# A minibinder against F(420)H(2) dehydrogenase subunit C

The target was F(420)H(2) dehydrogenase subunit C from Candidatus Heimdallarchaeota.

Target sequence: MAAIEQEKTDLVEVLSSELDASITLKKERRMWVEIDSKKIVDVCLKALQLGFEHLSTISAVDWLEEGRFELVYHLWSYKYRTSLNIKTKIDRNKPSISSINSIWDTYAETCERECHELFGINFEGNSNLTPLFLEDWQGPPPFLKDFNWREYTLKEHYKEENPREQVYFEVKK

Starting binder sequence: QRDEEALKKERLAEFSERRMDRLLREFEEDSDDYDEEEKEFVRQFKEHAEFMLILYNNLRRRLNQ

Here is the predicted structure of the unmutated complex.
Amino acid sequence: MAAIEQEKTDLVEVLSSELDASITLKKERRMWVEIDSKKIVDVCLKALQLGFEHLSTISAVDWLEEGRFELVYHLWSYKYRTSLNIKTKIDRNKPSISSINSIWDTYAETCERECHELFGINFEGNSNLTPLFLEDWQGPPPFLKDFNWREYTLKEHYKEENPREQVYFEVKK
Amino acid sequence: QRDEEALKKERLAEFSERRMDRLLREFEEDSDDYDEEEKEFVRQFKEHAEFMLILYNNLRRRLNQ
């Protein structure tokens, strides 16, 4: 236990220096860092070079009251058996950030495509931000905190003005 | 053609939902020491996983019609 804690403390110090950012270690297995969104590509590349080879996913939080989205890049290190979660906040009204497709290629682009569809976040340099999941969606991005997606999806299933569902219900033979 | 696209969307939604559910379980394992930002992150992540499950189920239902 003490030796493992010292190894993680040393890793935190190295990462803090190399990323020029403060690292928080949680439960000896999760590291968190917040960075300026303009540095996302540089920080992810440095993290890869420092042993965080795997991009698990990209997620986001809608900080509606702050007028910001917070992206979370979930990285994993097989060497250290530890996650590094890189957080960065962007403007909610014009949400844009550089793509990390130069680092993790197609998988990063798919993760970004998901965020684009579900939050409306633009990823500069990702040429394929077409929808992945939503069919005939006419509402705002469904993961916006001020949007009631439960109410929207319920209405879509019962609205007579929905041509796709109306066709299915009108053909009873 | 249309059925192939719908099936592809269903599979992508299933993959995304399963990944979100797995990550949510990992985050909840550490829940006893969460600050307010972490609690809000987990709350929203759970909402997102629930949406993806509903989306996946709707895509499946339409394929079976």

All structures and effects on binding described here were computed rather than measured, and are best read as plausible estimates.

## Contacts along the two helices

The first design, Glu29→Pro + Leu55→Gly, was predicted to hold the target far less tightly than the starting binder, which remained the template (the best design so far). Binder Glu29 had only grazed the target, whereas Leu55 had rested against target Phe133 and Leu134. Neither replacement kept a steady contact, and the binder shifted. Lost hydrophobic packing probably mattered, though proline and glycine can also destabilize helices.

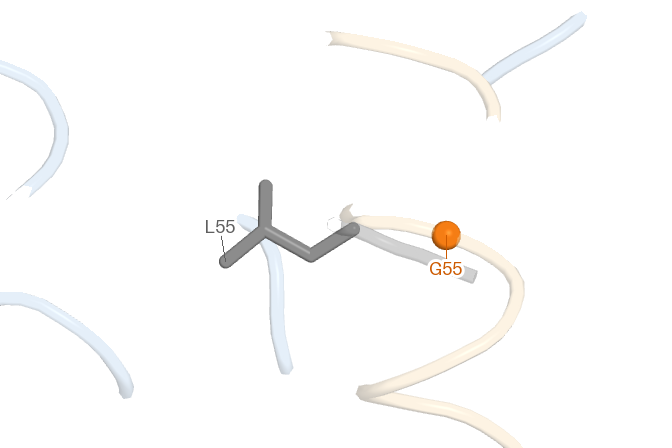
Leu55→Gly with the old binder laid onto the new pose, the old side chain gray and the new orange; target residues, blue in other close-ups, are too distant to be drawn. These views use one predicted model apiece and draw its polar contacts as dashes; the discussion ignores those that don't recur across predictions.

With Leu23→Gln + Glu37→Asp installed, the binder was modelled as inferior, and the template stood. Both positions changed little locally: Gln23 remained marginal, and Asp37 still lay against target Trp63. The cost may have arisen nearby, where binder Arg19 lost its hydrogen bond to target Tyr107 and binder Phe27 left target Trp32.

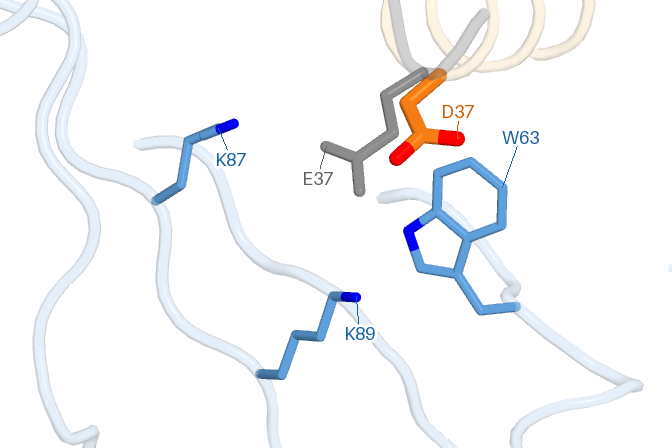
Glu37→Asp beside target Trp63, Lys87 and Lys89.

Glu37→Tyr + Gln44→Ser rendered predicted binding far weaker and was dropped. Binder position 37 exchanged target Trp63 for Glu70 and Lys87. Binder Gln44 had packed against target Val61 and Asp62 and hydrogen-bonded to the latter's backbone, which serine was apparently too short to do. The binder moved, and its Phe27 and Phe45 lost their packing.

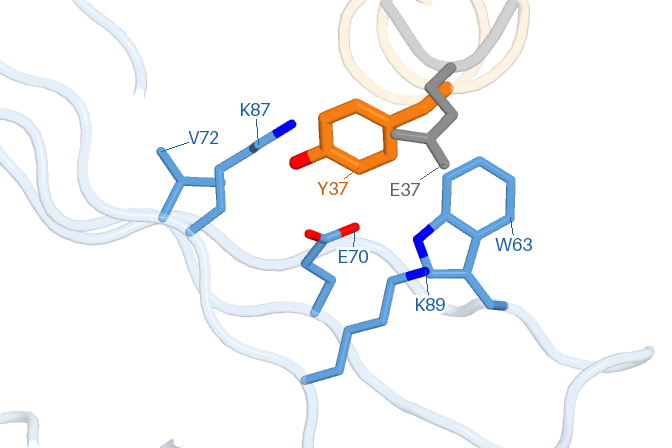
Glu37→Tyr with target Trp63, Glu70 and Lys87.

Put simply, Ala13→Gly + Phe27→Ile made the modelled grip much looser, so neither was kept. The binder's Ala13 had touched target Phe133, and its Phe27 had lain against target Trp32 and His74. Both positions disengaged as the pose changed. Branched isoleucine may have been a poor substitute for a flat ring against this aromatic patch.

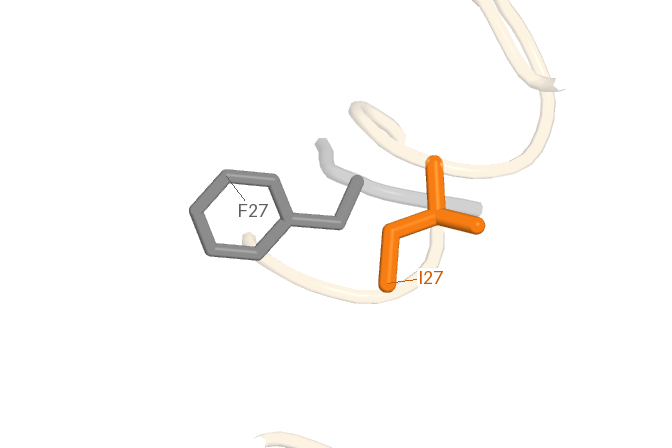
Phe27→Ile, with the old binder superimposed on the new pose.

With Arg19→Tyr + Leu23→Tyr in place, the design was computed to bind less well and was set aside. Binder Arg19 had formed a salt bridge with target Glu114 and hydrogen bonds to target Thr57 and Tyr107, while binder Leu23 only skimmed Thr57. In the shifted complex neither tyrosine found a steady partner, suggesting that this polar site suited arginine's charge and flexible reach.

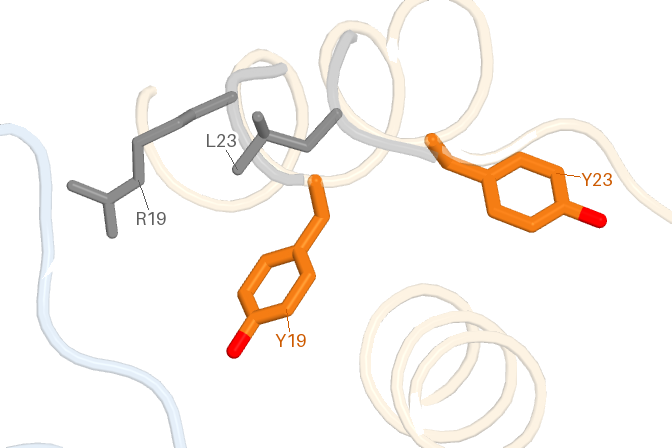
Arg19→Tyr + Leu23→Tyr, with the old binder superimposed on the new pose.

Asp33→Trp + Phe41→Met lowered the expected affinity and left the template unchanged. The tryptophan settled against target Lys27. However, where the binder's Phe41 had spanned target Val61, Val72 and His74, methionine held only Val61, perhaps for want of a broad ring face. The binder also shifted, disturbing the contacts of its Arg19.

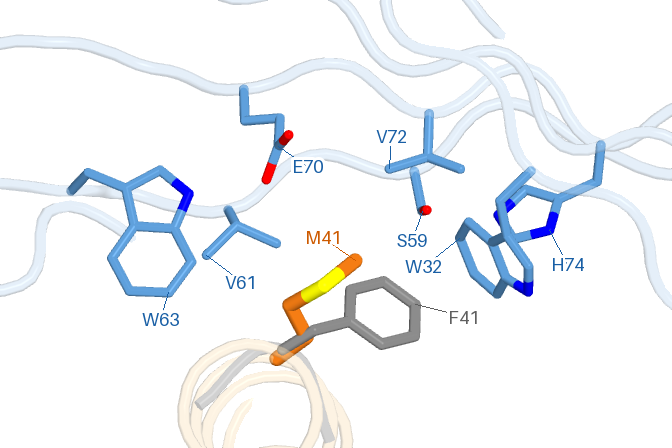
Phe41→Met among target Val61, Val72 and His74.

## Around target Trp149 and Trp32

Asp3→Lys + Ile54→Tyr was predicted to make the binder stick more tightly, and this design became the template. Binder Ile54 had packed against target Trp149, and tyrosine kept that contact while extending to target Thr153. Position 3 had no steady partner before or after. The ring's wider coverage was therefore the likelier explanation, although the mutations were not tested separately.

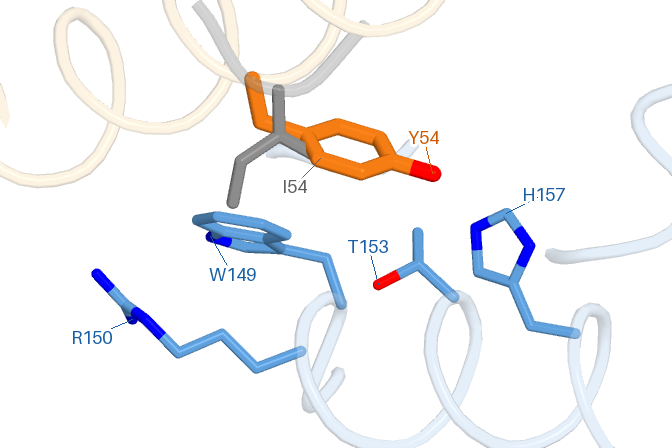
Ile54→Tyr with target Trp149, Arg150, Thr153 and His157.

With Ala6→Leu + Phe27→Tyr added, the binder was modelled as superior, and both joined the template. Tyr27 preserved the ring packing against target Trp32 and His74, reached target Arg30, and hydrogen-bonded to target His74 and Asn85. Its hydroxyl seemed well matched to an aromatic patch with polar partners at hand. Binder Leu6 may also have helped by resting on target Glu135, which alanine had scarcely reached.

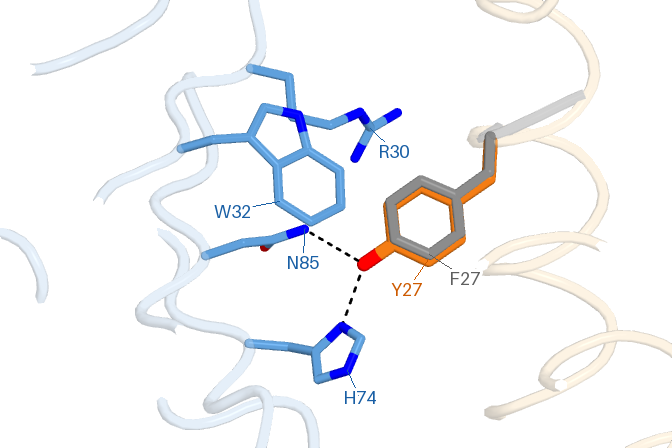
Phe27→Tyr with target Arg30, Trp32, His74 and Asn85.

## The face of the second helix

Glu47→Phe + Leu55→Arg rendered the binder far less potent in prediction than the new template and was discarded. Phenylalanine gave up Glu47's hydrogen bond to target Trp149 and salt bridge to target Arg150. Binder Arg55 bonded to the backbone of target Phe133 and paired with target Asp136, but left target Leu134. The binder's Leu6 and Lys9 also lost contacts with this loop, so the new polar interactions apparently did not compensate.

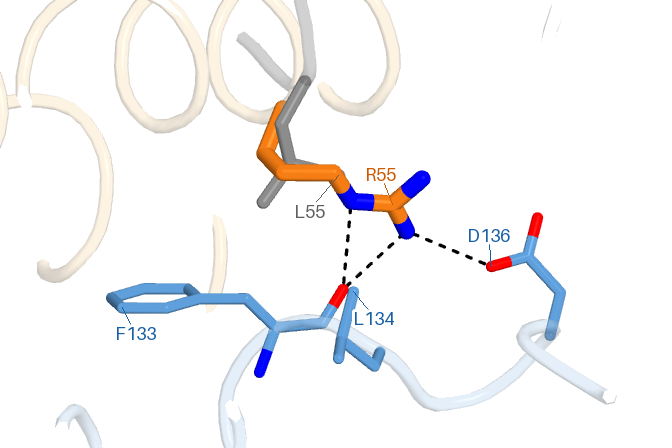
Leu55→Arg beside target Phe133, Leu134 and Asp136.

Glu40→Asp + Glu47→Gln greatly loosened the computed hold and was not retained. The shorter Asp40 still touched target Trp63 but lost the salt bridge to target Lys145. The binder's neutral Gln47 engaged neither target Trp149 nor Arg150. Though chemically conservative, these mutations removed reach and charge that the target's basic residues seemed to require.

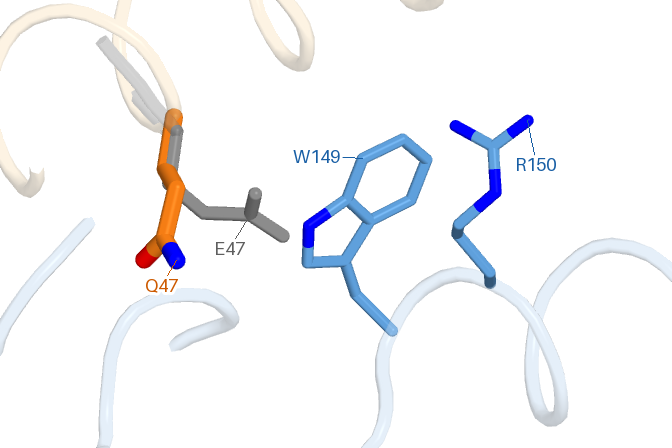
Glu47→Gln near target Trp149 and Arg150.

Carrying Phe41→Arg + Asn64→Ala, the design was predicted to be inferior and went no further. In the template, Phe41 lay against target Trp32, Val61, Val72 and His74. Arginine retained only Val61, and its new salt bridge to target Glu70 came with proximity to the like-charged target Lys87. Binder Tyr27 also lost its hydrogen bonds. Position 64 made no steady contact in either form.

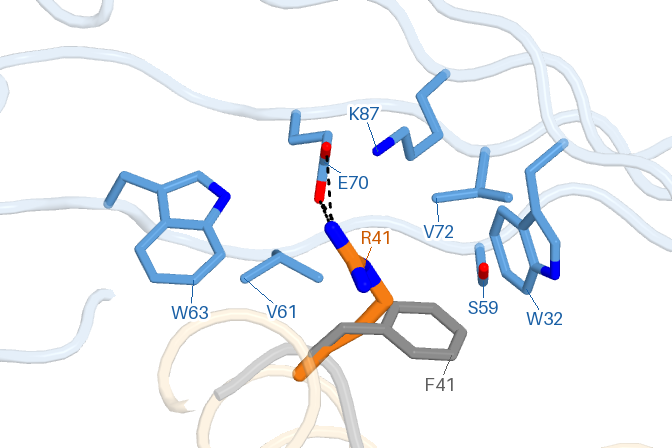
Phe41→Arg with target Val61, Glu70, Val72 and Lys87.

Phe51→Tyr + Leu55→Tyr sharply reduced the expected affinity, and the template stayed. Binder Phe51 had nestled among target Leu134, Trp137, Pro142, Phe143 and Trp149. Tyrosine kept the last two and gained target Leu118, perhaps because its hydroxyl fitted the hydrophobic pocket poorly. Binder Tyr55, like the earlier arginine, bonded to the backbone of target Phe133 but lost target Leu134.

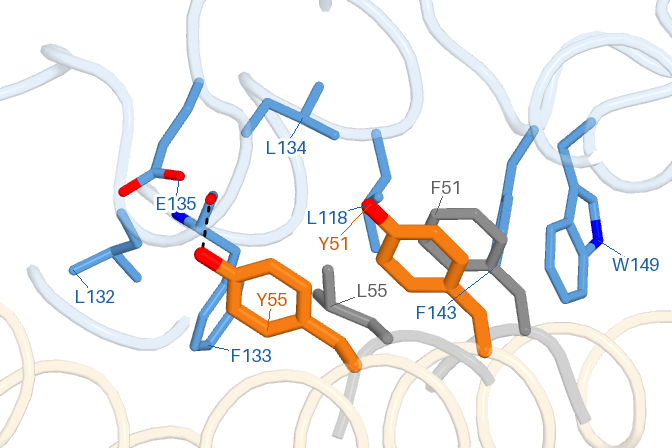
Phe51→Tyr + Leu55→Tyr with target Leu118, Phe133, Leu134, Phe143 and Trp149.

In short, Phe41→Ser + Arg62→His made the binder stick far less tightly in the model, and both were dropped. Serine merely brushed the surface that the ring had covered, and binder Tyr27 parted from target His74, hinting that the two binder rings supported each other. Position 62 traded packing on target Glu135 and a salt bridge to target Asp136 for a hydrogen bond to target Glu160.

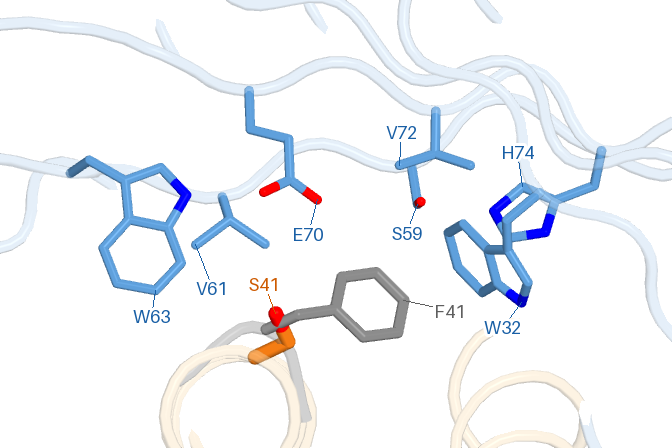
Phe41→Ser near target Trp32, Val61, Val72 and His74.

## The target's Phe133 loop and other polar contacts

With Lys9→Trp + Gln44→Leu installed, the binder was computed to be much inferior and was not pursued. Lys9 had packed against target Phe133, bonded to the backbone of target Leu134 and paired with target Glu135. Tryptophan preserved only the packing. Binder Leu44, lacking glutamine's side-chain amide, made no steady contact, so either mutation could have been costly.

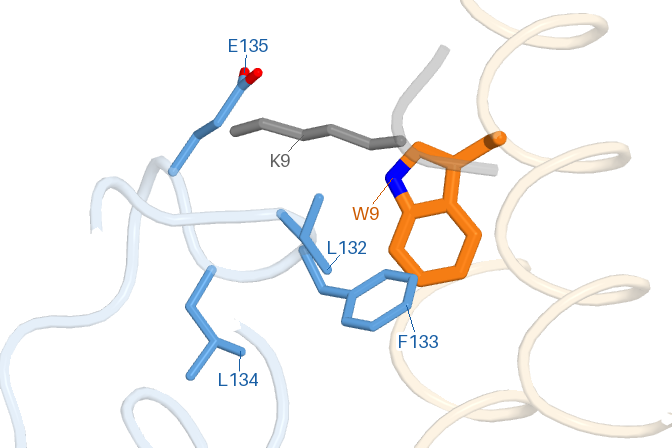
Lys9→Trp beside target Leu132, Phe133, Leu134 and Glu135.

Lys9→Tyr + Tyr54→Leu rendered predicted binding weaker, leaving the template in place. Tyr9 lay against target Leu132 and Glu135 without reproducing lysine's polar bonds. The template's Tyr54 by now covered target Trp149, Thr153 and His157 and hydrogen-bonded to the histidine, whereas leucine reached only Thr153.

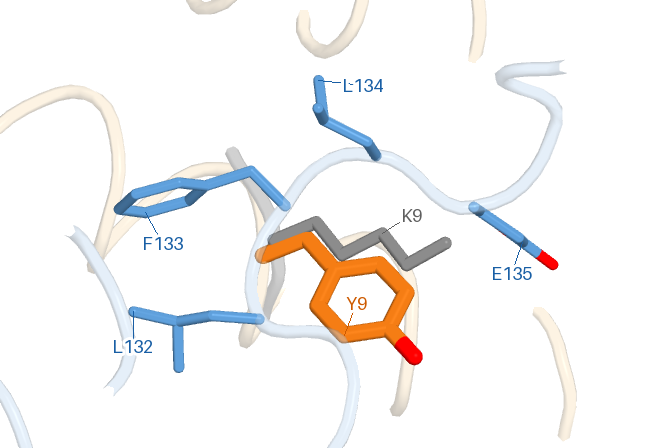
Lys9→Tyr beside target Leu132, Phe133, Leu134 and Glu135.

Glu40→Arg + Tyr54→Phe loosened the modelled grip and was not carried forward. Arg40 packed against target Val61 and Trp63 but could not pair with the positive target Lys145. Binder Phe54 retained target Trp149 and Thr153 while losing His157. This was consistent with a useful tyrosine hydroxyl, although the charge reversal could equally have explained the decline.

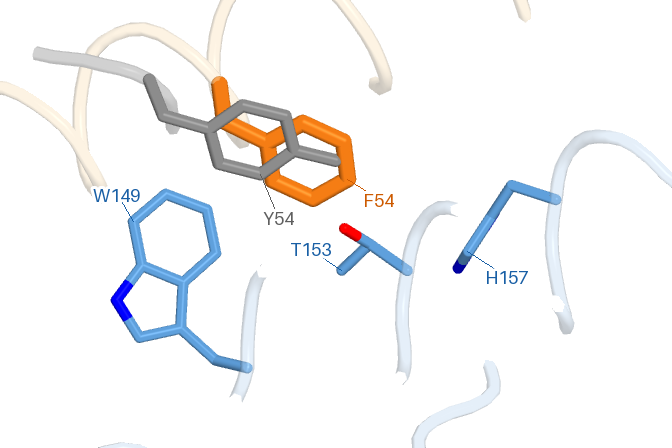
Tyr54→Phe with target Trp149, Thr153 and His157.

With Met52→Ile + Arg62→Lys introduced, the binder was predicted to be roughly equivalent, and the template was kept. Isoleucine took over methionine's packing against target Phe133 and Phe143. Lysine, like arginine, lay on target Glu135 and paired with target Asp136. Preserving this chemistry apparently sufficed, even though binder Ser16 lost its hydrogen bond to target Glu114.

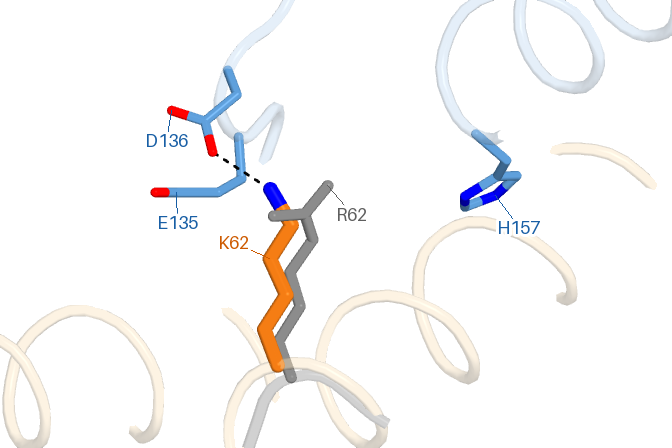
Arg62→Lys with target Glu135, Asp136 and His157.

Leu6→Trp + Asp30→Tyr lowered the expected potency of binding and was set aside. Trp6 kept its hold on target Glu135 and added a hydrogen bond. Binder Tyr30 still touched target Lys27 but forfeited the salt bridge to target Arg30, while binder Tyr27 lost its bond to target Asn85. These losses may have outweighed the gain.

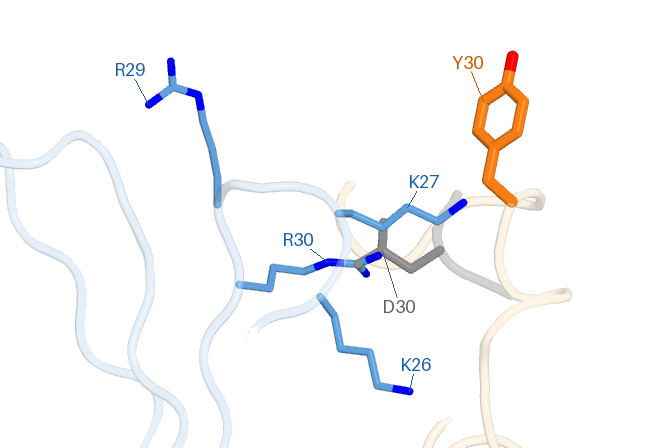
Asp30→Tyr near target Lys26, Lys27, Arg29 and Arg30.

Put simply, Ala13→Pro + Gln44→Met was predicted to make the binder stick far less tightly, and neither was adopted. Pro13 packed against target Phe133, and binder Met44 against target Val61, Phe119 and Phe143. Yet the bond to the backbone of target Asp62 vanished, as with serine and leucine before. Proline may also have strained the binder's first helix, where Leu6 and Lys9 lost contacts.

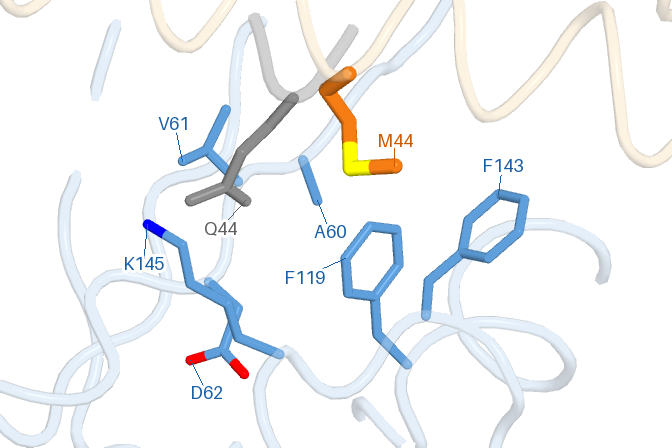
Gln44→Met among target Val61, Asp62, Phe119 and Phe143.

## The interface as a whole

The best design carried Asp3→Lys + Ala6→Leu + Phe27→Tyr + Ile54→Tyr. It was predicted to bind far better than the starting binder, with a confidently modelled interface.

Final binder sequence: QRKEELLKKERLAEFSERRMDRLLREYEEDSDDYDEEEKEFVRQFKEHAEFMLYLYNNLRRRLNQ

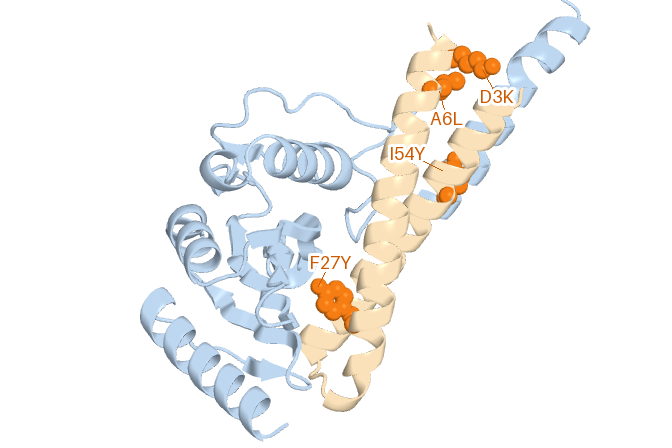
The final complex, with the target pale blue, the binder pale orange and side chains that differ from the start as orange spheres.

Because mutations came in pairs, the preferences of single positions remained inferences. On the binder, the predictions favored a hydrophobic core of Phe41, Phe51 and Leu55, flanked by tyrosines at 27 and 54 that combined ring packing with hydrogen bonds. They also favored long polar side chains: Lys9 and Arg19 facing target acids, Glu40 and Glu47 facing target bases, and Gln44 reaching the target backbone. Leucine suited binder position 6 and aspartate position 30, while 52 and 62 tolerated similar replacements.

The predictions disfavored glycine or proline in the helices, smaller or more polar residues in the core, and trading salt bridges or backbone hydrogen bonds for bulk. What they favored against this target were side chains that kept their existing partners and reached further ones.